# A nanobody against the helices of a HEAT repeat protein

A tyrosine sits beside a proline on a helix of our target, a HEAT repeat domain-containing protein from Methanobacterium. It offers a binder both a broad ring to lean on and a hydroxyl for hydrogen bonding.

The target sequence: MQAYLMGESRDPAYIPHLCEAVHDANGNVRRLSASALGKIKNPNGLDALISLLDDDKHQVRQYAAKSLGMIGDVRALPYLLKTSQDPVYYVKDSAQNAIKKIREKLTSKI

The starting nanobody: QVQLQESGGGLVQAGGSLRLSCAASGRTSGIDGMAWFRQTPGKEREFVAAIVLSTGSTLYADSVKGRLTISRGNAKNTVSLQMNVLKPDDTAVYYCAAFTTIGGRPIFYWGQGTQVTVSS

Folding the sequences together gives this model.
Amino acid sequence: MQAYLMGESRDPAYIPHLCEAVHDANGNVRRLSASALGKIKNPNGLDALISLLDDDKHQVRQYAAKSLGMIGDVRALPYLLKTSQDPVYYVKDSAQNAIKKIREKLTSKI
Amino acid sequence: QVQLQESGGGLVQAGGSLRLSCAASGRTSGIDGMAWFRQTPGKEREFVAAIVLSTGSTLYADSVKGRLTISRGNAKNTVSLQMNVLKPDDTAVYYCAAFTTIGGRPIFYWGQGTQVTVSS
């Protein structure tokens, strides 16, 4: 079963599978799993996504940061602050955008 | 295991200042940074500020930007929160946190909290 289809379903039942897939040896599997967890938008994917912020491949880090912004959990903010200093520009930009998105969600809770 | 000890809380009039401190002890070698959160009864824990210990880079909640300042302390794995121009809305229990990725797992360590009360 492909991570893309699991993400499109938005079904939280796939989260345990996706959280295992974030440890796959193949960077494309990790990246697609990070993207799928973001589409599902469930806090149960939070820890897996945070772990991917230290991934060896910049595209995995980039998608993990984006997906953390989609989930919007404040626990991600300190880790995204660290990622906003990533040597790869697109990773930094994704972390900064995720921080902005989470902060906007906080201010809309009024 | 990491233990966190907050200090410096108390009662202060609106417009006043307080300085909170937090020291991490125990197995501190893997700490990436430290943060402050706050909570009022019946509400979710709110992010206040964070700092990356290796670089000193900081992040603030919009509600506290310009009034609260997080900084690294003189002692290793120590942070402070300088709180200026305090408002009654700042009343909360303030929790220090250390954030780490140990063994590929994100782990937050939390202090016991220190009460800050801002009277009008």
């Amino acid at each position: 079963m492909q991570a893309y289809l699991m993400g499109e379903s938005r079904d939280p039942a796939y989260i345990p599978h996706l959280c295992e897939a974030v440890h796959d040896a193949n960077g494309n599997v990790r990246r697609l799993s990070a993207s799928a967890l973001g589409k599902i938008k469930n806090p149960n994917g939070l820890d897996a996504l945070i772990s991917l912020l230290d991934d060896d491949k910049h595209q995995v880090r980039q998608y993990a940061a984006k997906s953390l912004g989609m989930i919007g959990d404040v626990r991600a903010l300190p880790y995204l602050l660290k990622t906003s200093q990533d040597p790869v520009y697109y990773v930094k930009d994704s972390a900064q955008n995720a921080i902005k998105k989470i902060r906007e969600k906080l201010t809309s809770k009024i | 295991q990491v233990q966190l000890q907050e200090s410096g809380g108390g009662l202060v009039q609106a417009g006043g200042s307080l300085r909170l401190s937090c020291a991490a002890s125990g197995r501190t070698s893997g700490i990436d940074g430290m943060a402050w959160f706050r909570q009022t009864p019946g509400k979710e824990r709110e992010f206040v500020a964070a700092i990356v210990l290796s670089t000193g880079s900081t992040l603030y909640a919009d509600s506290v930007k310009g009034r609260l300042t997080i900084s690294r302390g003189n002692a290793k794995n120590t942070v402070s929160l300088q709180m200026n121009v305090l408002k009654p809305d700042d009343t909360a229990v303030y929790y220090c946190a250390a954030f780490t990725t140990i063994g590929g797992r994100p782990i937050f360590y939390w202090g016991q909290g220190t009460q800050v009360t801002v009277s009008s």

Every structure and outcome here is computed, and none comes from an experiment. Numbering runs sequentially along each chain rather than by an antibody scheme. Each design makes swaps in the incumbent, the best design so far, and is compared with it.

In the starting model, the binder's CDR3 loop gathers around target Pro78 and Tyr79. In CDR2, Leu59 rests against target Leu77, Leu81, Ile99 and Arg103, while Asp32 in CDR1 forms a salt bridge with target Lys82.

## The loops around target Tyr79 and Leu81

Within the binder, swapping Asp32 to Phe and Pro106 to Val sharply decreases predicted affinity. Phenylalanine cannot keep the salt bridge to target Lys82, and the proline it accompanies out had touched target Asp47, Ile50 and Tyr79. The variant cannot be placed reliably, so its contacts are unknown.

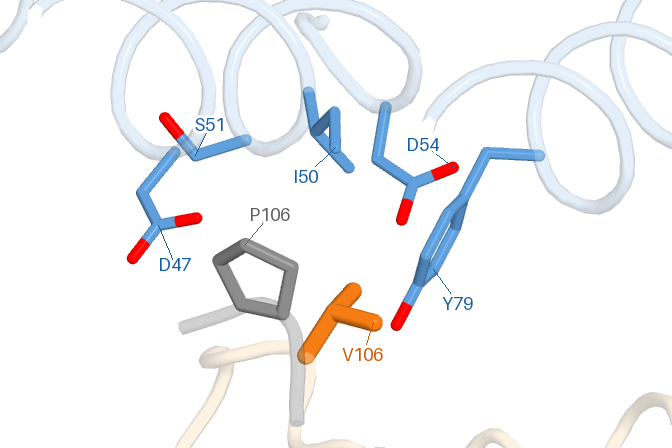
Pro106 to Val, laid onto the earlier pose, with the old side chain gray, the new one orange, and target residues including Asp47, Ile50 and Tyr79 blue. Each close-up shows one of several predicted models, with close polar atoms joined by dashes; a bond that most other predictions lack is treated as absent in the text.

The predicted outcome of Leu59 to Val with Phe99 to Ile is a much less stable complex. Both side chains shrink, one by target Leu77 and Leu81, the other by target Pro78 and Tyr79. No dependable structure shows whether either loss matters.

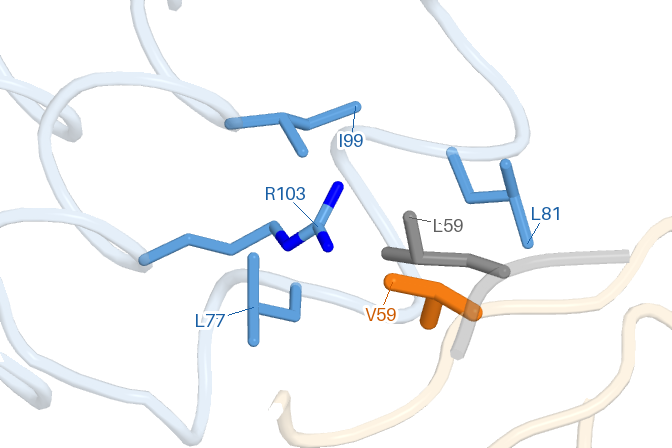
Leu59 to Val beside target Leu77, Leu81, Ile99 and Arg103.

Per the model, Ser57 to Leu with Thr100 to Tyr probably lowers affinity a great deal. Binder Ser57 lies against target Gln85, and Thr100 makes a backbone hydrogen bond to target Tyr79. Bulkier replacements may crowd these spots, though their placement is uncertain.

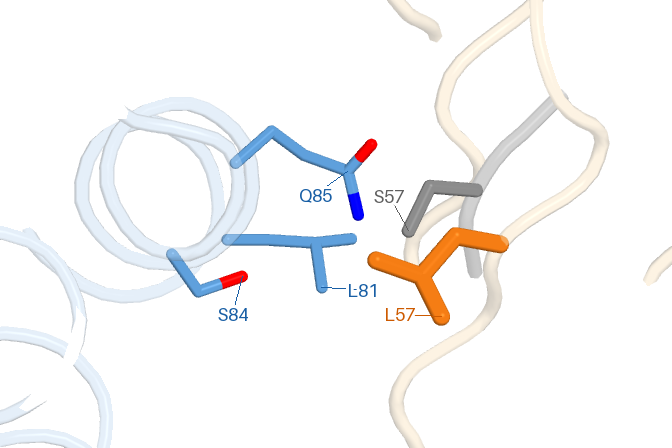
Ser57 to Leu near target Leu81, Ser84 and Gln85.

Think of Leu59 to Ile with Gly104 to Asn as a large downgrade to predicted binding. One swap moves a branch point within the target's hydrophobic patch, and the other removes a flexible glycine grazing target Ser51. Without a trustworthy pose, the cause stays open.

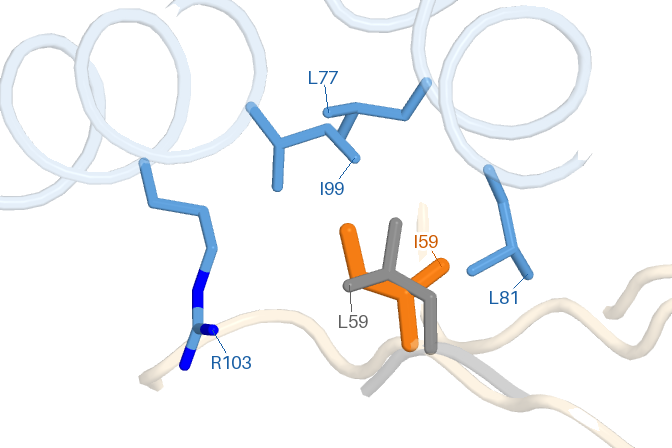
Leu59 to Ile among target Leu77, Leu81, Ile99 and Arg103.

Next come Thr101 to Arg and Phe108 to Gln; relative to the incumbent, predicted binding improves. Where threonine only brushed the target, arginine reaches Ile50 and Tyr79, hydrogen-bonds to the Ile50 backbone and forms a salt bridge with Asp54. Binder Gln108 loses contact with target Pro78 but gains a hydrogen bond to Tyr79, and binder Phe99 now meets target Arg75. Either swap could be responsible, and both carry forward.

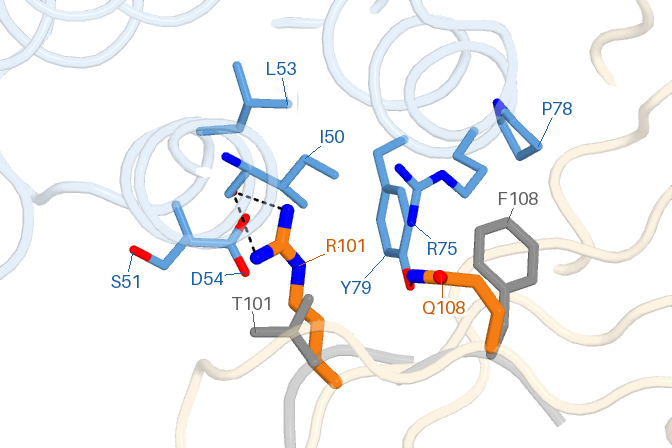
Thr101 to Arg and Phe108 to Gln, with target Ile50, Asp54, Arg75, Pro78 and Tyr79.

## The edges at target Lys82 and Arg75

Asp32 to Phe and Pro106 to Val, when placed in this new incumbent, shift predicted binding very unfavorably. Phe32 lies against target Pro78, Tyr79 and Lys82 but forfeits the salt bridge, and Val106 lacks the proline's contact with target Asp47. The binder also loses Gln108's hydrogen bond and Phe99's contact with target Arg75. The new ring apparently cannot compensate.

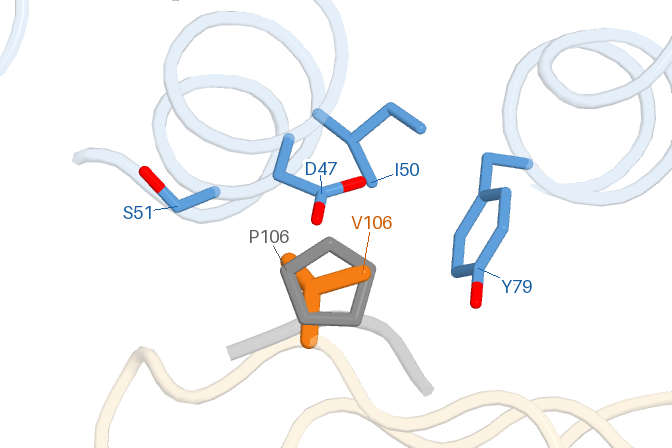
Pro106 to Val beside target Asp47, Ile50, Ser51 and Tyr79.

In the binder's CDR2, Ser54 to Asp with Thr55 to Ile greatly decreases predicted affinity. The previously idle position 54 gains a salt bridge to target Lys82, while Ile55 still touches target Gln85 but loses threonine's hydrogen bond. That loss may outweigh the new charge pair.

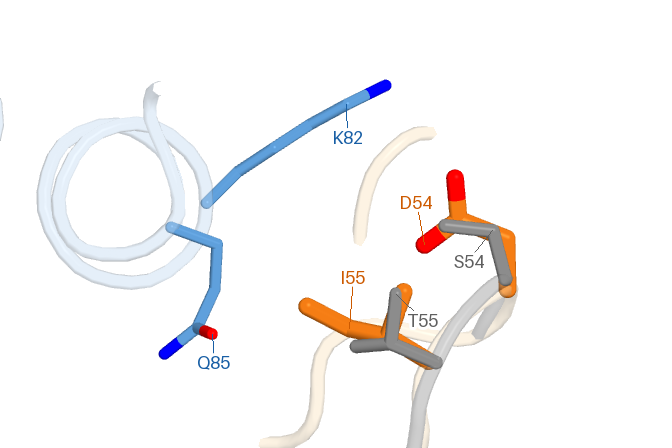
Ser54 to Asp and Thr55 to Ile, with target Lys82 and Gln85.

Ile107 to Ser with Gln108 to Leu stabilizes the modelled complex. Both positions give up hydrogen bonds to target Tyr79 and only skim Arg75, with the leucine also near Val74. The binder shifts, and its Asp32 trades target Lys82 for a hydrogen bond to Tyr79. Binder Val52 takes over from Ala50 against target Pro78, and binder Phe99 reaches target Val74. The gain may come from this reseating, and both swaps join the incumbent.

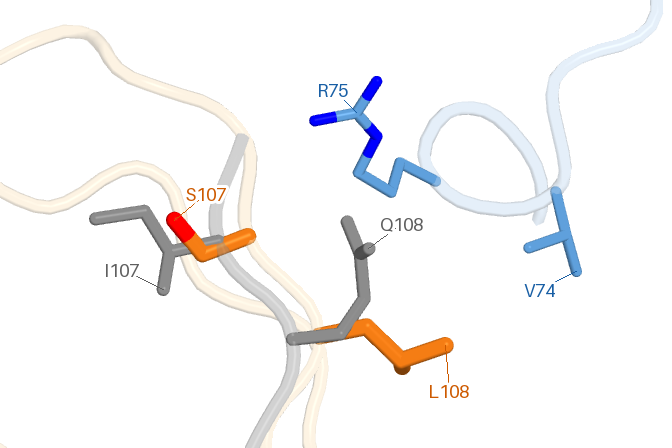
Ile107 to Ser and Gln108 to Leu by target Val74 and Arg75, with the old binder laid onto the new pose.

## Target Asp47 and the hydrophobic patch

According to the model, Gly33 to Arg with Arg101 to Gln probably lowers affinity steeply. Binder Arg101 now pairs with target Asp47, a salt bridge glutamine cannot make, and Gly33 sits near target Pro78, where arginine may not fit. Both explanations are guesses, since no convincing pose emerges.

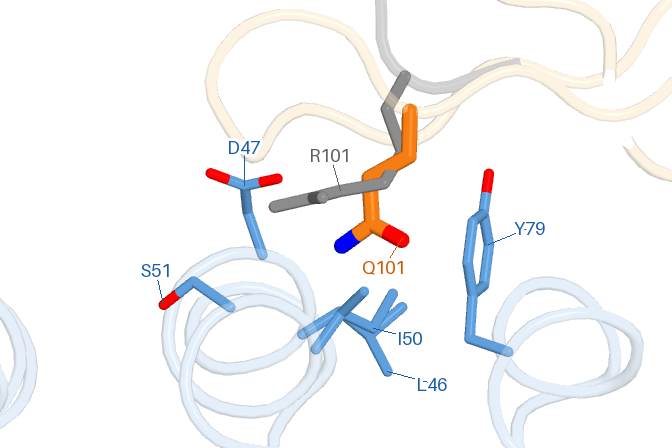
Arg101 to Gln, laid onto the earlier pose, near target Asp47, Ile50 and Tyr79.

Gly30 to Ser with Ile102 to Leu amounts to a roughly neutral change in predicted binding. Neither position holds a steady contact with the target before or after, and the incumbent stays.

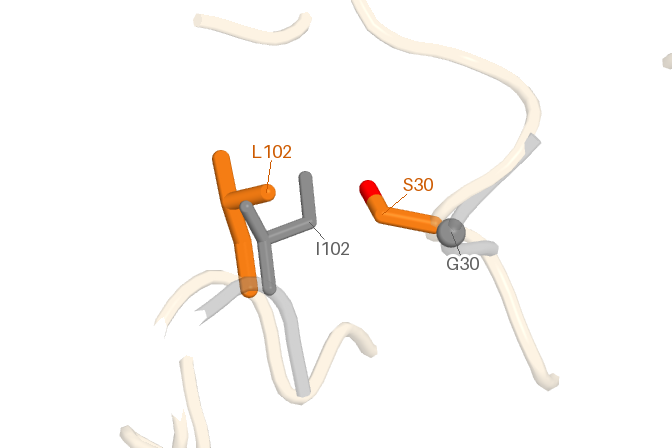
Gly30 to Ser and Ile102 to Leu, with no target residue close enough to draw.

With Leu59 to Phe and Leu108 to Trp, predicted binding deteriorates severely. Large rings might overfill the target's Leu77 and Leu81 patch or the space by its Val74 and Arg75, but the model cannot settle on a placement.

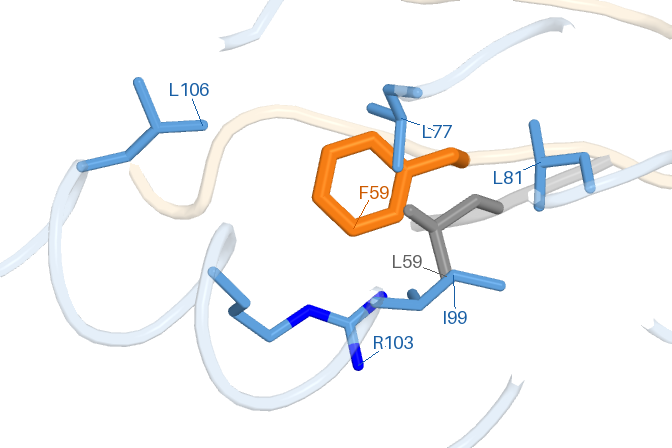
Leu59 to Phe among target Leu77, Leu81, Ile99, Arg103 and Leu106.

Placed in the incumbent, Leu59 to Val and Gly104 to Arg leave predicted binding about where it was. Valine loses target Ile99 but keeps the rest of the patch, while arginine turns a glancing contact with target Asp47 into a salt bridge. The effects may cancel or both be small. Neither swap is kept.

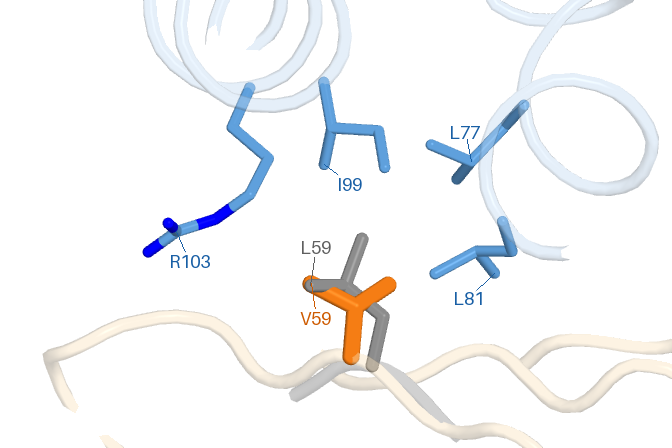
Leu59 to Val facing target Leu77, Leu81, Ile99 and Arg103.

Swapping Leu59 to Thr and Ser107 to Arg does not appreciably alter predicted affinity. Threonine retains leucine's neighbours and adds a hydrogen bond to target Arg103, while binder position 107 still only grazes target Arg75. A smaller side chain at 59 seems tolerable here, but the incumbent stands.

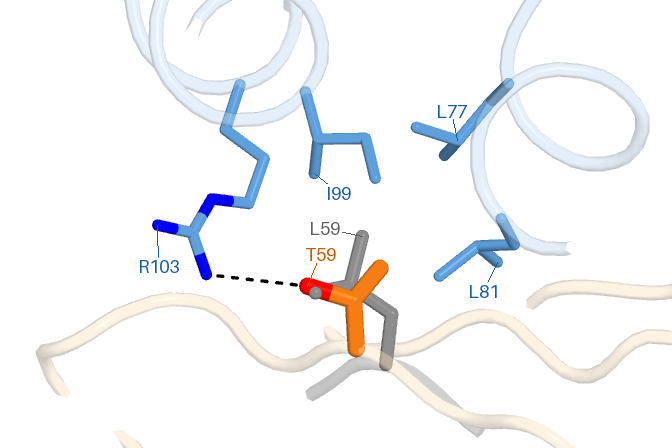
Leu59 to Thr beside target Leu77, Leu81, Ile99 and Arg103.

## The surface from target Ile50 to Pro78

The computed outcome of Phe99 to Ile with Pro106 to Val is a more stable complex. Binder Ile99 keeps target Val74, Arg75 and Pro78 and exchanges Leu77 for Tyr79. Val106 also reaches target Tyr79, giving up snug contact with Leu46 and Asp47 but adding a backbone hydrogen bond to Asp47, plausibly through the NH that proline lacks.

Binder Leu108 settles against target Val74 and Arg75, although Arg101 loses its bonds to target Asp47 and Phe47 leaves target Leu77. Both swaps carry forward. Each appeared earlier in much poorer designs, so their value probably depends on the pose and the accompanying swaps.

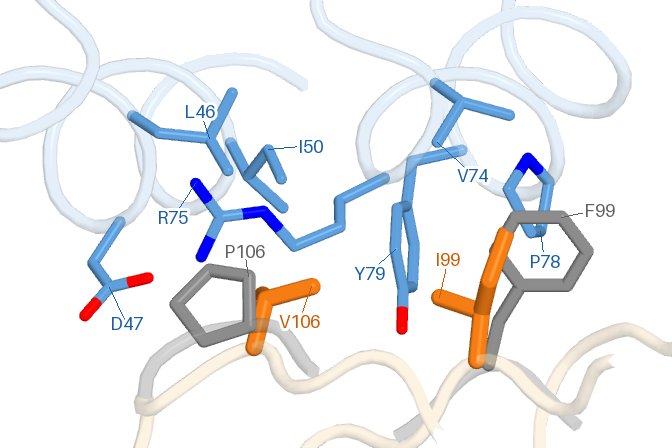
Phe99 to Ile and Pro106 to Val, with target Asp47, Ile50, Val74, Arg75, Pro78 and Tyr79.

Per the model, Gly33 to Lys with Arg101 to Val probably cuts affinity sharply. Lysine adds bulk near target Pro78, and valine may fall short of arginine's contacts with target Ile50 and Tyr79. The structure is too uncertain to separate these possibilities.

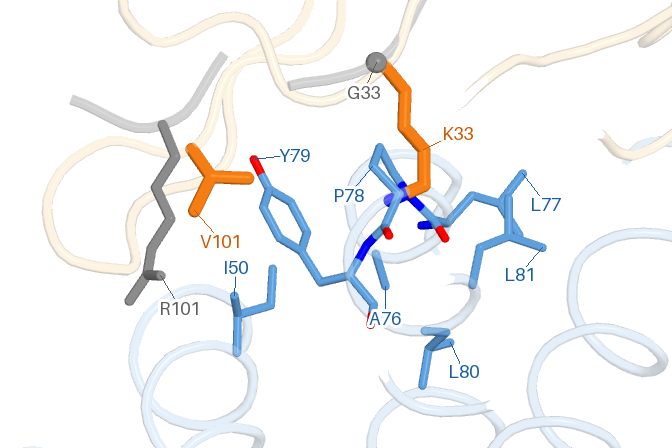
Gly33 to Lys and Arg101 to Val, laid onto the earlier pose, near target Ile50, Pro78 and Tyr79.

Think of Leu59 to Glu with Val106 to Lys as a major downgrade to expected binding. Both put charges where hydrophobic side chains met the target, at its Leu77 and Leu81 patch and by its Ile50 and Tyr79. Burying charge is usually costly, though no reliable pose confirms that cause.

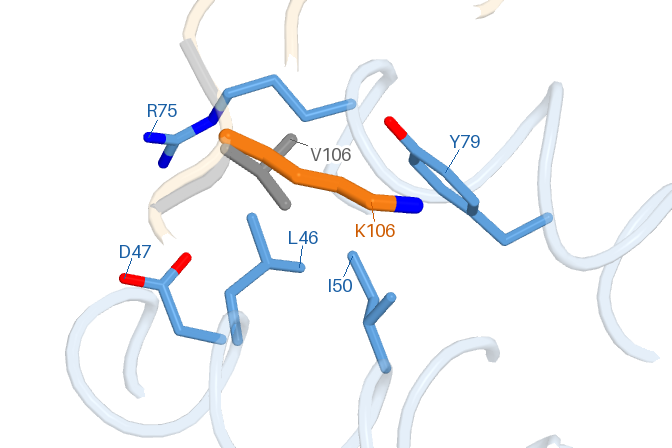
Val106 to Lys, laid onto the earlier pose, near target Asp47, Ile50, Arg75 and Tyr79.

## The whole interface

The best design carries Phe99 to Ile, Thr101 to Arg, Pro106 to Val, Ile107 to Ser and Phe108 to Leu, all in CDR3. It has a confidently modelled interface and is predicted to bind far better than the start.

Its sequence: QVQLQESGGGLVQAGGSLRLSCAASGRTSGIDGMAWFRQTPGKEREFVAAIVLSTGSTLYADSVKGRLTISRGNAKNTVSLQMNVLKPDDTAVYYCAAITRIGGRVSLYWGQGTQVTVSS

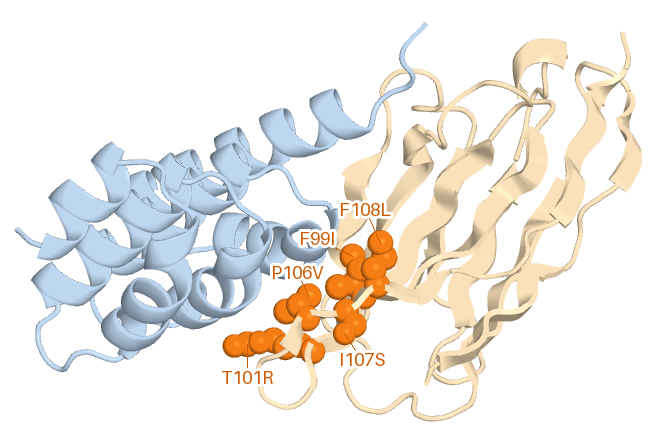
The final complex, with the target pale blue, the binder pale orange and side chains that differ from the start as orange spheres.

The predictions favor aliphatic side chains at binder positions 99, 106 and 108, together covering target Ile50, Val74, Arg75, Pro78 and Tyr79, with the backbone at 106 free to hydrogen-bond. Target Tyr79 also receives the long side chain of binder Arg101 and a hydrogen bond from Asp32. In CDR2, Val52 and Leu59 cover the patch around target Leu81, and valine or threonine at 59 is tolerated in some pairings. The framework contributes too, with Phe37 and Phe47 against target Leu106 and Glu46 hydrogen-bonded to target Ser108.

The predictions disfavor designs that pair a long, charged residue at binder position 33 with the loss of Arg101, put large rings at 32 or 59, bring charge to 59 and 106, or replace Ser54 and Thr55 with aspartate and isoleucine. Because the swaps come in pairs, these warnings apply to combinations. An extra salt bridge is no guarantee of better predicted binding on this target, which appears to favor a close, largely hydrophobic fit around Tyr79.